# Side-chain changes in a nanobody against acyl carrier protein

Target, acyl carrier protein from Eubacteriales: MEVWNIITQKIEDIKDVTVPITRESHLYTDLGFDSLAFVSLLFRLEEDFQISFGITEIEQCLQAGRLSELMESKIRERERVRRRP

Starting nanobody binder, numbered sequentially along its chain: QVQLQESGGGLVQPGGSLRLSCAASGSPVILYFMGWYRQPPGKQREWVATIFPTGLLQYADSVKGRFAISRDNAKNTVYLQMNDLKPEDTAVYYCNAVRRRDVSWGQGTQVTVSS

Predicted complex (target, then binder):
Amino acid sequence: MEVWNIITQKIEDIKDVTVPITRESHLYTDLGFDSLAFVSLLFRLEEDFQISFGITEIEQCLQAGRLSELMESKIRERERVRRRP
Amino acid sequence: QVQLQESGGGLVQPGGSLRLSCAASGSPVILYFMGWYRQPPGKQREWVATIFPTGLLQYADSVKGRFAISRDNAKNTVYLQMNDLKPEDTAVYYCNAVRRRDVSWGQGTQVTVSS
Repeated sequence: MEVWNIITQKIEDIKDVTVPITRESHLYTDLGFDSLAFVSLLFRLEEDFQISFGITEIEQCLQAGRLSELMESKIRERERVRRRP
Repeated sequence: QVQLQESGGGLVQPGGSLRLSCAASGSPVILYFMGWYRQPPGKQREWVATIFPTGLLQYADSVKGRFAISRDNAKNTVYLQMNDLKPEDTAVYYCNAVRRRDVSWGQGTQVTVSS
């Protein structure tokens, strides 16, 4: 399943979004997020993908496309570690 | 768990300024997404501004350029500087602290902008 589709579905689960979600969409200003919604989204993504976000990394995720790119990178890193041993 | 107490609200004329304070105890504010919300009369509570643990700032479009959130870690206090106030800024203002499983709210402070 494509990471982008998972992210857009979780955003829609958390917020009643009235505009199309694009990779350029800003979670706070375009999609109506606040910190309650943002922290909830990050926590759910960490659980579902078994990844961990650093504090400085999460400020780079305020656009939906940036979050998708970060998640793809974290998933690839997790898969490399698991395959090697 | 962090406890929050807002202060600094009051009655002000349109175009005026107020500075709200959110004093925290029980935990350092730097560990939290600290934020301000407001509830206008007869409306739902709405987000105003957030300061991230890293210091990154986010503002609602309706207040951008007029309001400034800041943090003083030594005083364990978060501020909201409100300039060029308008009647539509009338609301109860709430301070909020968020991290993973820890959400706290203050009791609110009333801001009234009226001639």

All structures and binding changes described here are computational predictions, not laboratory measurements.

Variant 1. Y59Q changes a CDR2 residue that grazes target T29, and V98Y changes a CDR3 residue lying against target L36 and V39. The variant ranks far worse and has no reliable pose. Tyrosine may be too large for the space beside this target helix, though either change could be responsible.

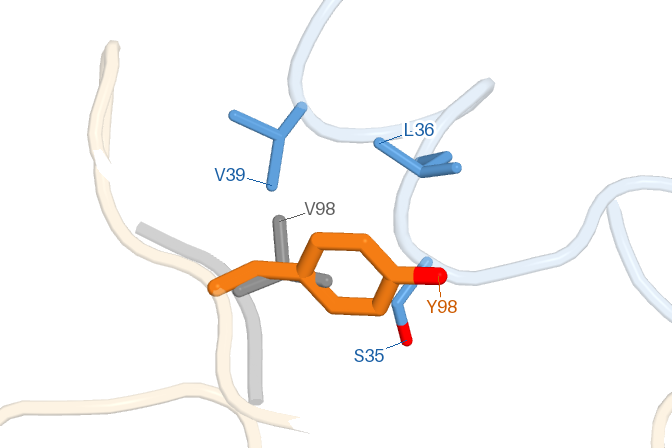
V98Y near target S35, L36 and V39, with the old side chain gray, the new one orange and the target residues blue. Throughout, dashed lines are the polar contacts of just the one model drawn; the text counts only contacts that most of the models share.

Variant 2. N96Y replaces a CDR3 asparagine that only brushes target L36. Predicted binding is weaker. The tyrosine packs against and hydrogen-bonds to target S35, but binder F33 loses its contact with that serine, suggesting that the new ring disturbs existing packing.

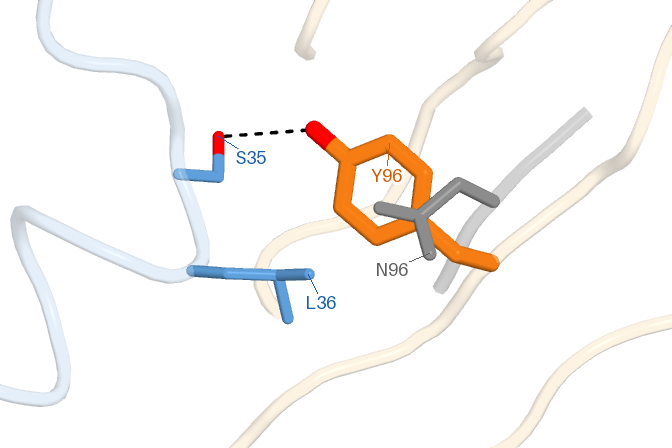
N96Y beside target S35 and L36.

Variant 3. F52D removes a CDR2 ring nestled among target Y28, F38, E59 and L62, while R100H removes a CDR3 salt bridge to target E46. The pair scores far below the parent sequence, with no dependable pose. Aspartate plausibly suits neither the hydrophobic patch nor the nearby glutamate, although the lost salt bridge may also matter.

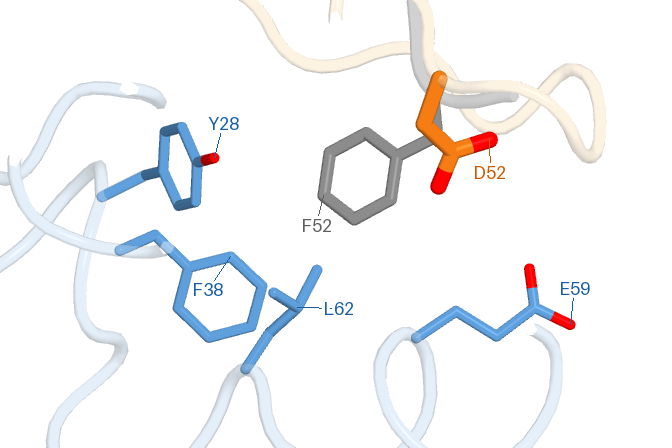
F52D near target Y28, F38, E59 and L62, with the variant laid onto the earlier pose.

Variant 4. T54H alters a CDR2 threonine that touches target I55 and hydrogen-bonds to target E59, and R100Y replaces the arginine paired with target E46. Predicted binding is much weaker. The model finds no convincing pose, so contacts cannot show which new ring is poorly accommodated.

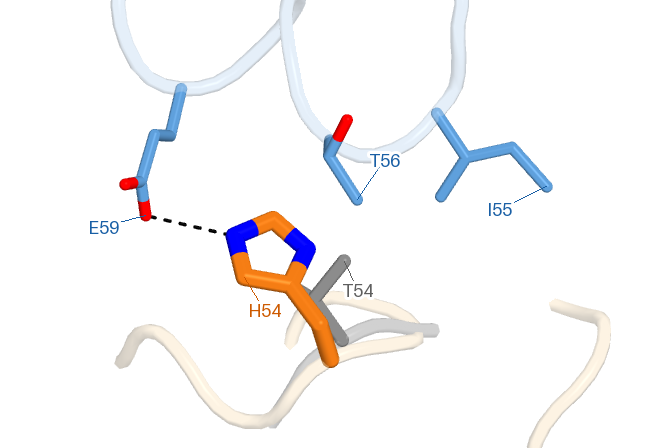
T54H beside target I55, T56 and E59.

Variant 5. R101V shortens a CDR3 residue in marginal contact with target F43. The ranking is essentially unchanged, and the parent sequence is kept. Valine makes no lasting target contact, which implies that the arginine contributes little in this design.

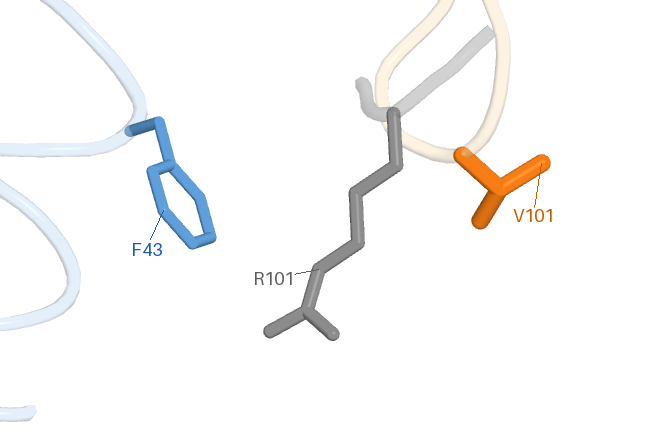
R101V near target F43.

Variant 6. T54S trims the threonine beside target I55 and E59, and R99W replaces a CDR3 arginine that just reaches target V39. This variant ranks better and becomes the parent sequence. S54 hydrogen-bonds to target E59, with a backbone bond added, while W99 settles against target L42, G54, I55 and I58. Binder R100 also gains hydrogen bonds to target S52 and the backbone of target F53. The broad indole ring probably helps by covering nonpolar surface, but its share cannot be separated from the serine's.

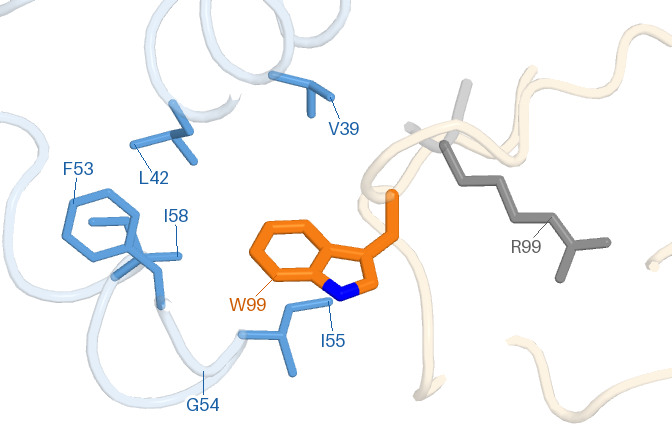
R99W among target V39, L42, F53, G54, I55 and I58.

Variant 7. F52V shrinks the residue against target Y28, E59 and L62, and V98H enlarges the one against target S35, L36 and V39. Together they are predicted to diminish binding greatly. V52 has no persistent target contact, H98 retains only L36 and V39, and binder Y37 loses its hydrogen bond to target D34. Valine seems too short to replace the ring, and histidine may add strain.

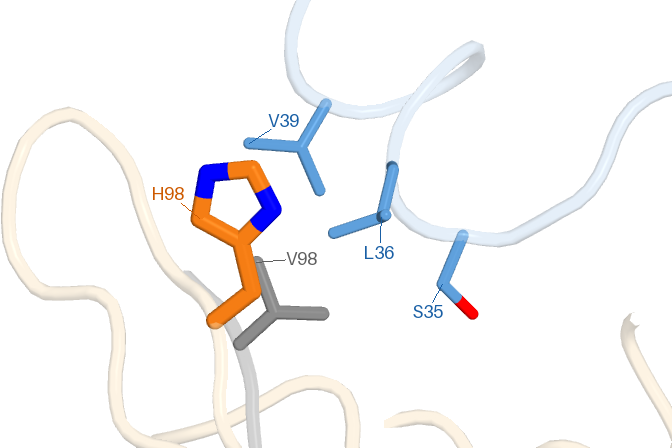
V98H beside target S35, L36 and V39.

Variant 8. R100G removes the side chain from a residue that bonds with target E46, S52 and the F53 backbone. It scores below the parent sequence. Glycine merely skims target V39, so the cost likely comes from vacating this site and perhaps from loosening CDR3.

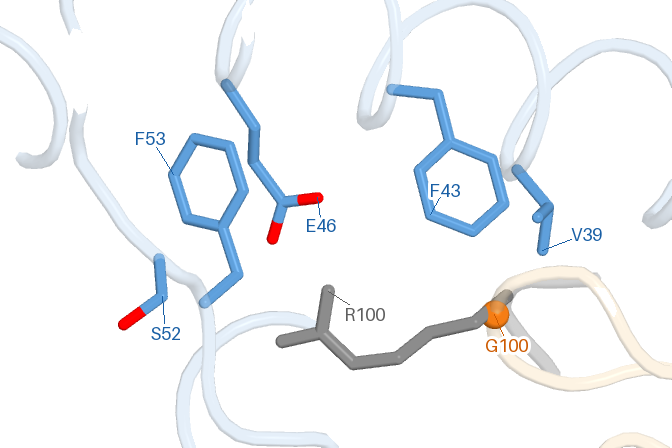
R100G near target V39, F43, E46, S52 and F53.

Variant 9. P53R changes a CDR2 proline resting on target I55 and E59, and R101G removes a side chain now lying against target F43. The variant ranks far worse. R53 still touches I55 and forms a backbone hydrogen bond with E59, while G101 falls out of contact. These modest differences do not explain so large a drop, though both changes could make their loops more flexible.

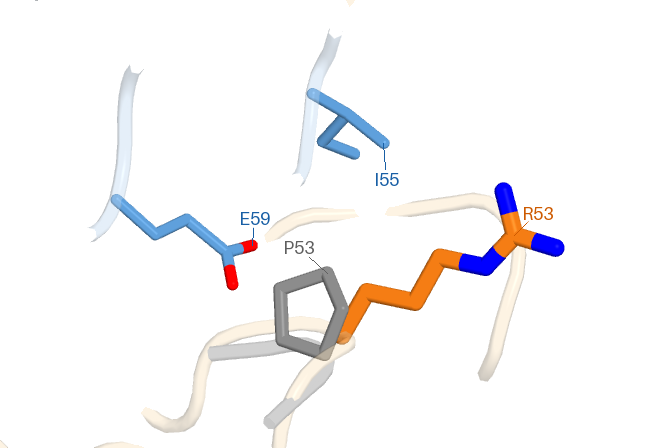
P53R beside target I55 and E59.

Variant 10. R100I puts a branched hydrocarbon in place of the arginine bonded to target E46, S52 and F53. Predicted binding is stronger, and the change is carried forward. Isoleucine gives up the polar bonds but packs against target L42, F43, E46 and F53. Despite its glutamate, this site apparently rewards snug nonpolar contact more than charge pairing.

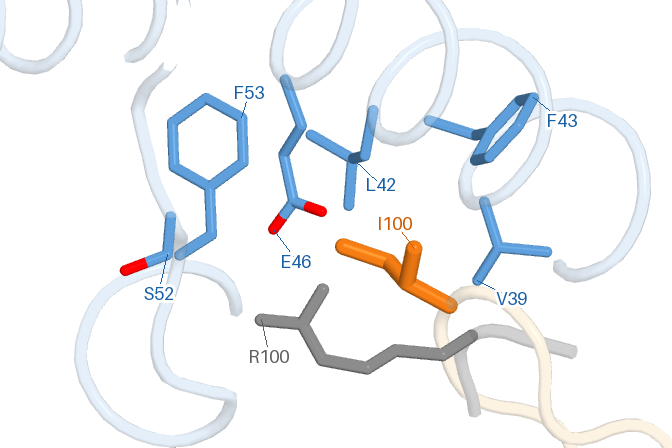
R100I among target V39, L42, F43, E46, S52 and F53.

Variant 11. F33L replaces a CDR1 ring touching target S35, F38, V39, I55 and I58, and Q58L replaces a CDR2 glutamine lying on target Y28. The pair scores above the parent sequence, and both changes are retained. L33 keeps only target S35 and I55, while L58 packs on target H26 and Y28. Binder F52 now reaches target I58, and binder I100 reaches target V39. The smaller residue at 33 may let its neighbors settle, or L58 may better suit the target's rings.

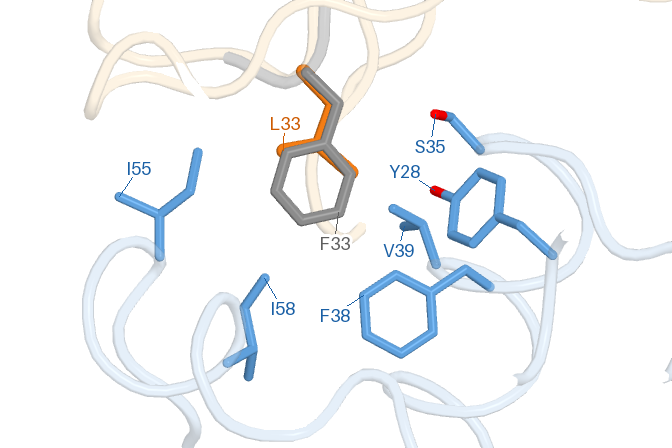
F33L near target Y28, S35, F38, V39, I55 and I58.

Variant 12. I100L reshapes the residue held among target V39, L42, F43, E46 and F53. R101Y replaces an arginine that touches target F43 and now forms a salt bridge with target E47. The result ranks worse. L100 only grazes V39 and E46, Y101 keeps F43 without the salt bridge, and binder W99 loses target F53. Branching may matter at position 100, but the lost charge is another possible cause.

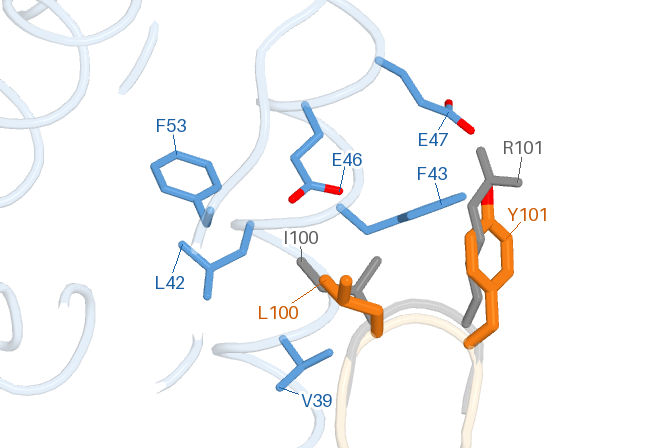
I100L and R101Y near target V39, L42, F43, E46, E47 and F53.

Variant 13. L33P changes the leucine against target S35 and I55. Predicted binding falls sharply, and no trustworthy pose emerges. Proline restricts the backbone and lacks an amide hydrogen, so it may distort the end of CDR1.

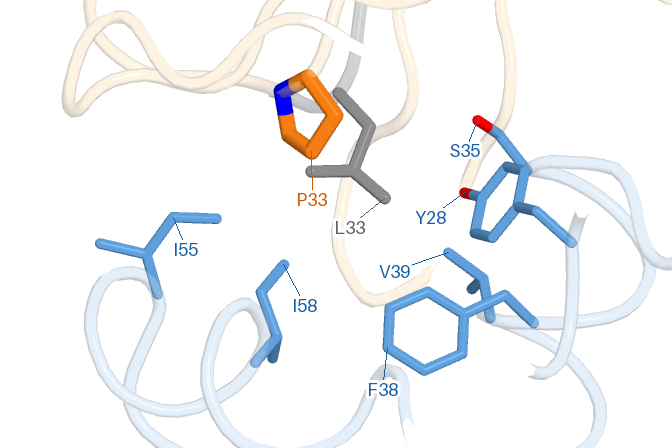
L33P near target Y28, S35, F38, V39, I55 and I58.

Variant 14. L31R changes a CDR1 residue at the fringe of target I55, and W99L shrinks the ring spanning target V39, L42, F53, G54, I55 and I58. The variant scores below the parent sequence. R31 stays peripheral, while L99 only brushes V39 and I55. Lost coverage at position 99 is the likelier cause, though the changes come together.

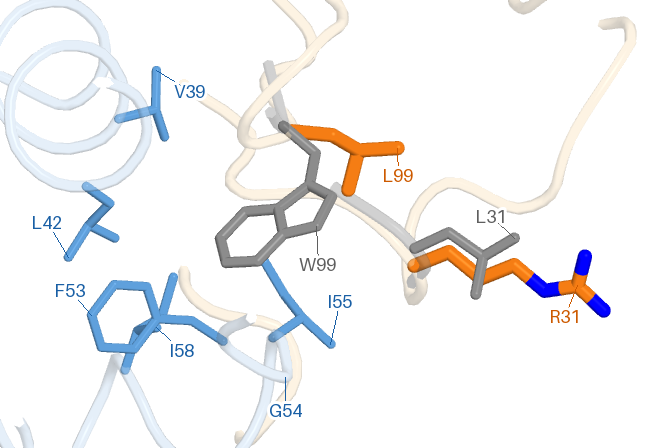
W99L and L31R, with target V39, L42, F53, G54, I55 and I58.

Variant 15. L33D puts a charge where leucine meets target S35 and I55, and F52Y adds a hydroxyl to the ring against target Y28, I58, E59 and L62. Predicted binding is far weaker, and the pose is unresolved. Burying aspartate is probably costly, which leaves the effect of tyrosine uncertain.

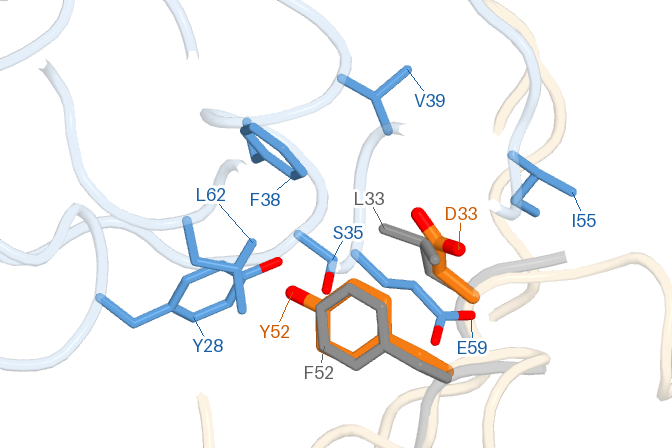
L33D and F52Y near target Y28, S35, F38, V39, I55, E59 and L62, with the variant laid onto the earlier pose.

Variant 16. F52E replaces the same ring with an acid, and L56M changes a CDR2 residue lightly touching target E59 and L62. This pair ranks far worse. E52 hydrogen-bonds to target H26 but sits near the like-charged target E59, which M56 only skims. The binder shifts, moving its L33 onto target Y28, F38 and L62 and breaking the bond from its Y37 to target D34. Repulsion and lost aromatic packing plausibly drive the movement.

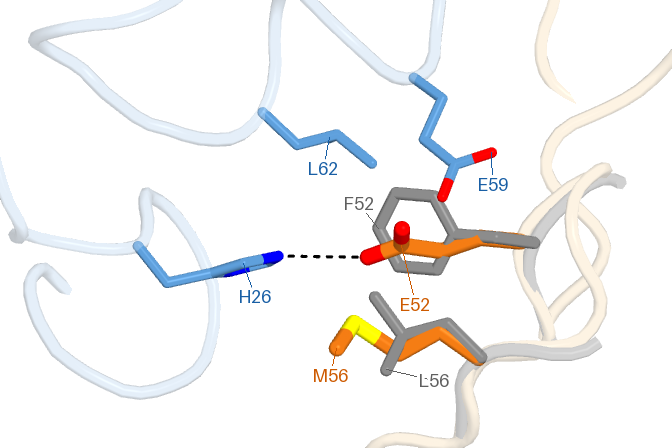
F52E and L56M near target H26, E59 and L62, with the old binder laid onto the new pose.

Variant 17. S54H enlarges the serine that hydrogen-bonds to target E59. It scores about level with the parent sequence, which is retained. Histidine keeps the backbone bond and packs on target T56 and E59, perhaps offsetting the lost side-chain bond. This tolerance hints that R100Y was the problem in variant 4, although the surrounding sequence differs.

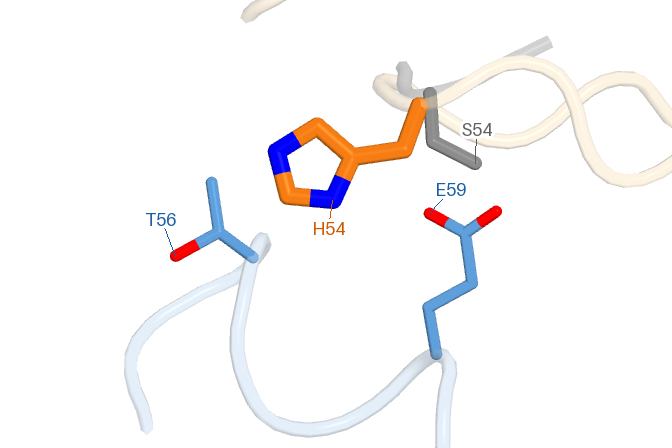
S54H beside target T56 and E59.

Variant 18. W99R restores the original arginine in place of the ring covering target V39, L42, F53, G54, I55 and I58. The change is predicted to diminish binding. Arginine scarcely reaches V39, binder F52 loses target I58, and binder V98 loses target L36. This isolated reversal supports a real role for tryptophan in the model, likely both covering the patch and steadying its neighbors.

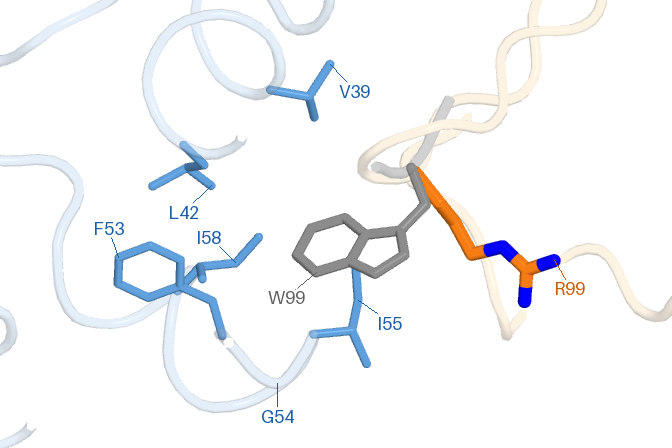
W99R near target V39, L42, F53, G54, I55 and I58.

The best design is variant 11, which carries F33L, T54S, Q58L, R99W and R100I. It ranks far better than the start and has a confidently predicted interface.

Final sequence: QVQLQESGGGLVQPGGSLRLSCAASGSPVILYLMGWYRQPPGKQREWVATIFPSGLLLYADSVKGRFAISRDNAKNTVYLQMNDLKPEDTAVYYCNAVWIRDVSWGQGTQVTVSS

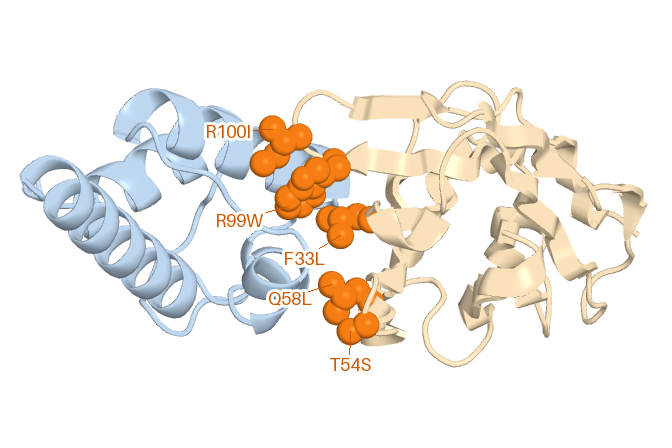
The final complex, with the target pale blue, the binder pale orange and side chains that differ from the start as orange spheres.

The predictions favor well-fitted hydrophobic side chains on this target. CDR3 has the clearest support: a broad tryptophan at 99 covers the surface from target V39 and L42 to I58, and isoleucine at 100 fits beside target F43 and F53 in preference to a salt-bridging arginine. Compact V98 lies against target L36 and V39, and aromatic F52 meets target Y28, I58 and L62. Leucines at binder positions 33 and 58 are favored as a pair. Hydrogen bonds from binder Y37, T50 and S54 to target D34, S35 and E59, respectively, complete the interface, with position 54 also accepting histidine.

The predictions disfavor proline at binder position 33, tyrosine at 96, arginine at 99 and glycine at 100. On the less certain evidence of paired changes, they also argue against acids at 33 or 52, rings at 98, smaller side chains at 52 or 99, and replacing P53 or I100.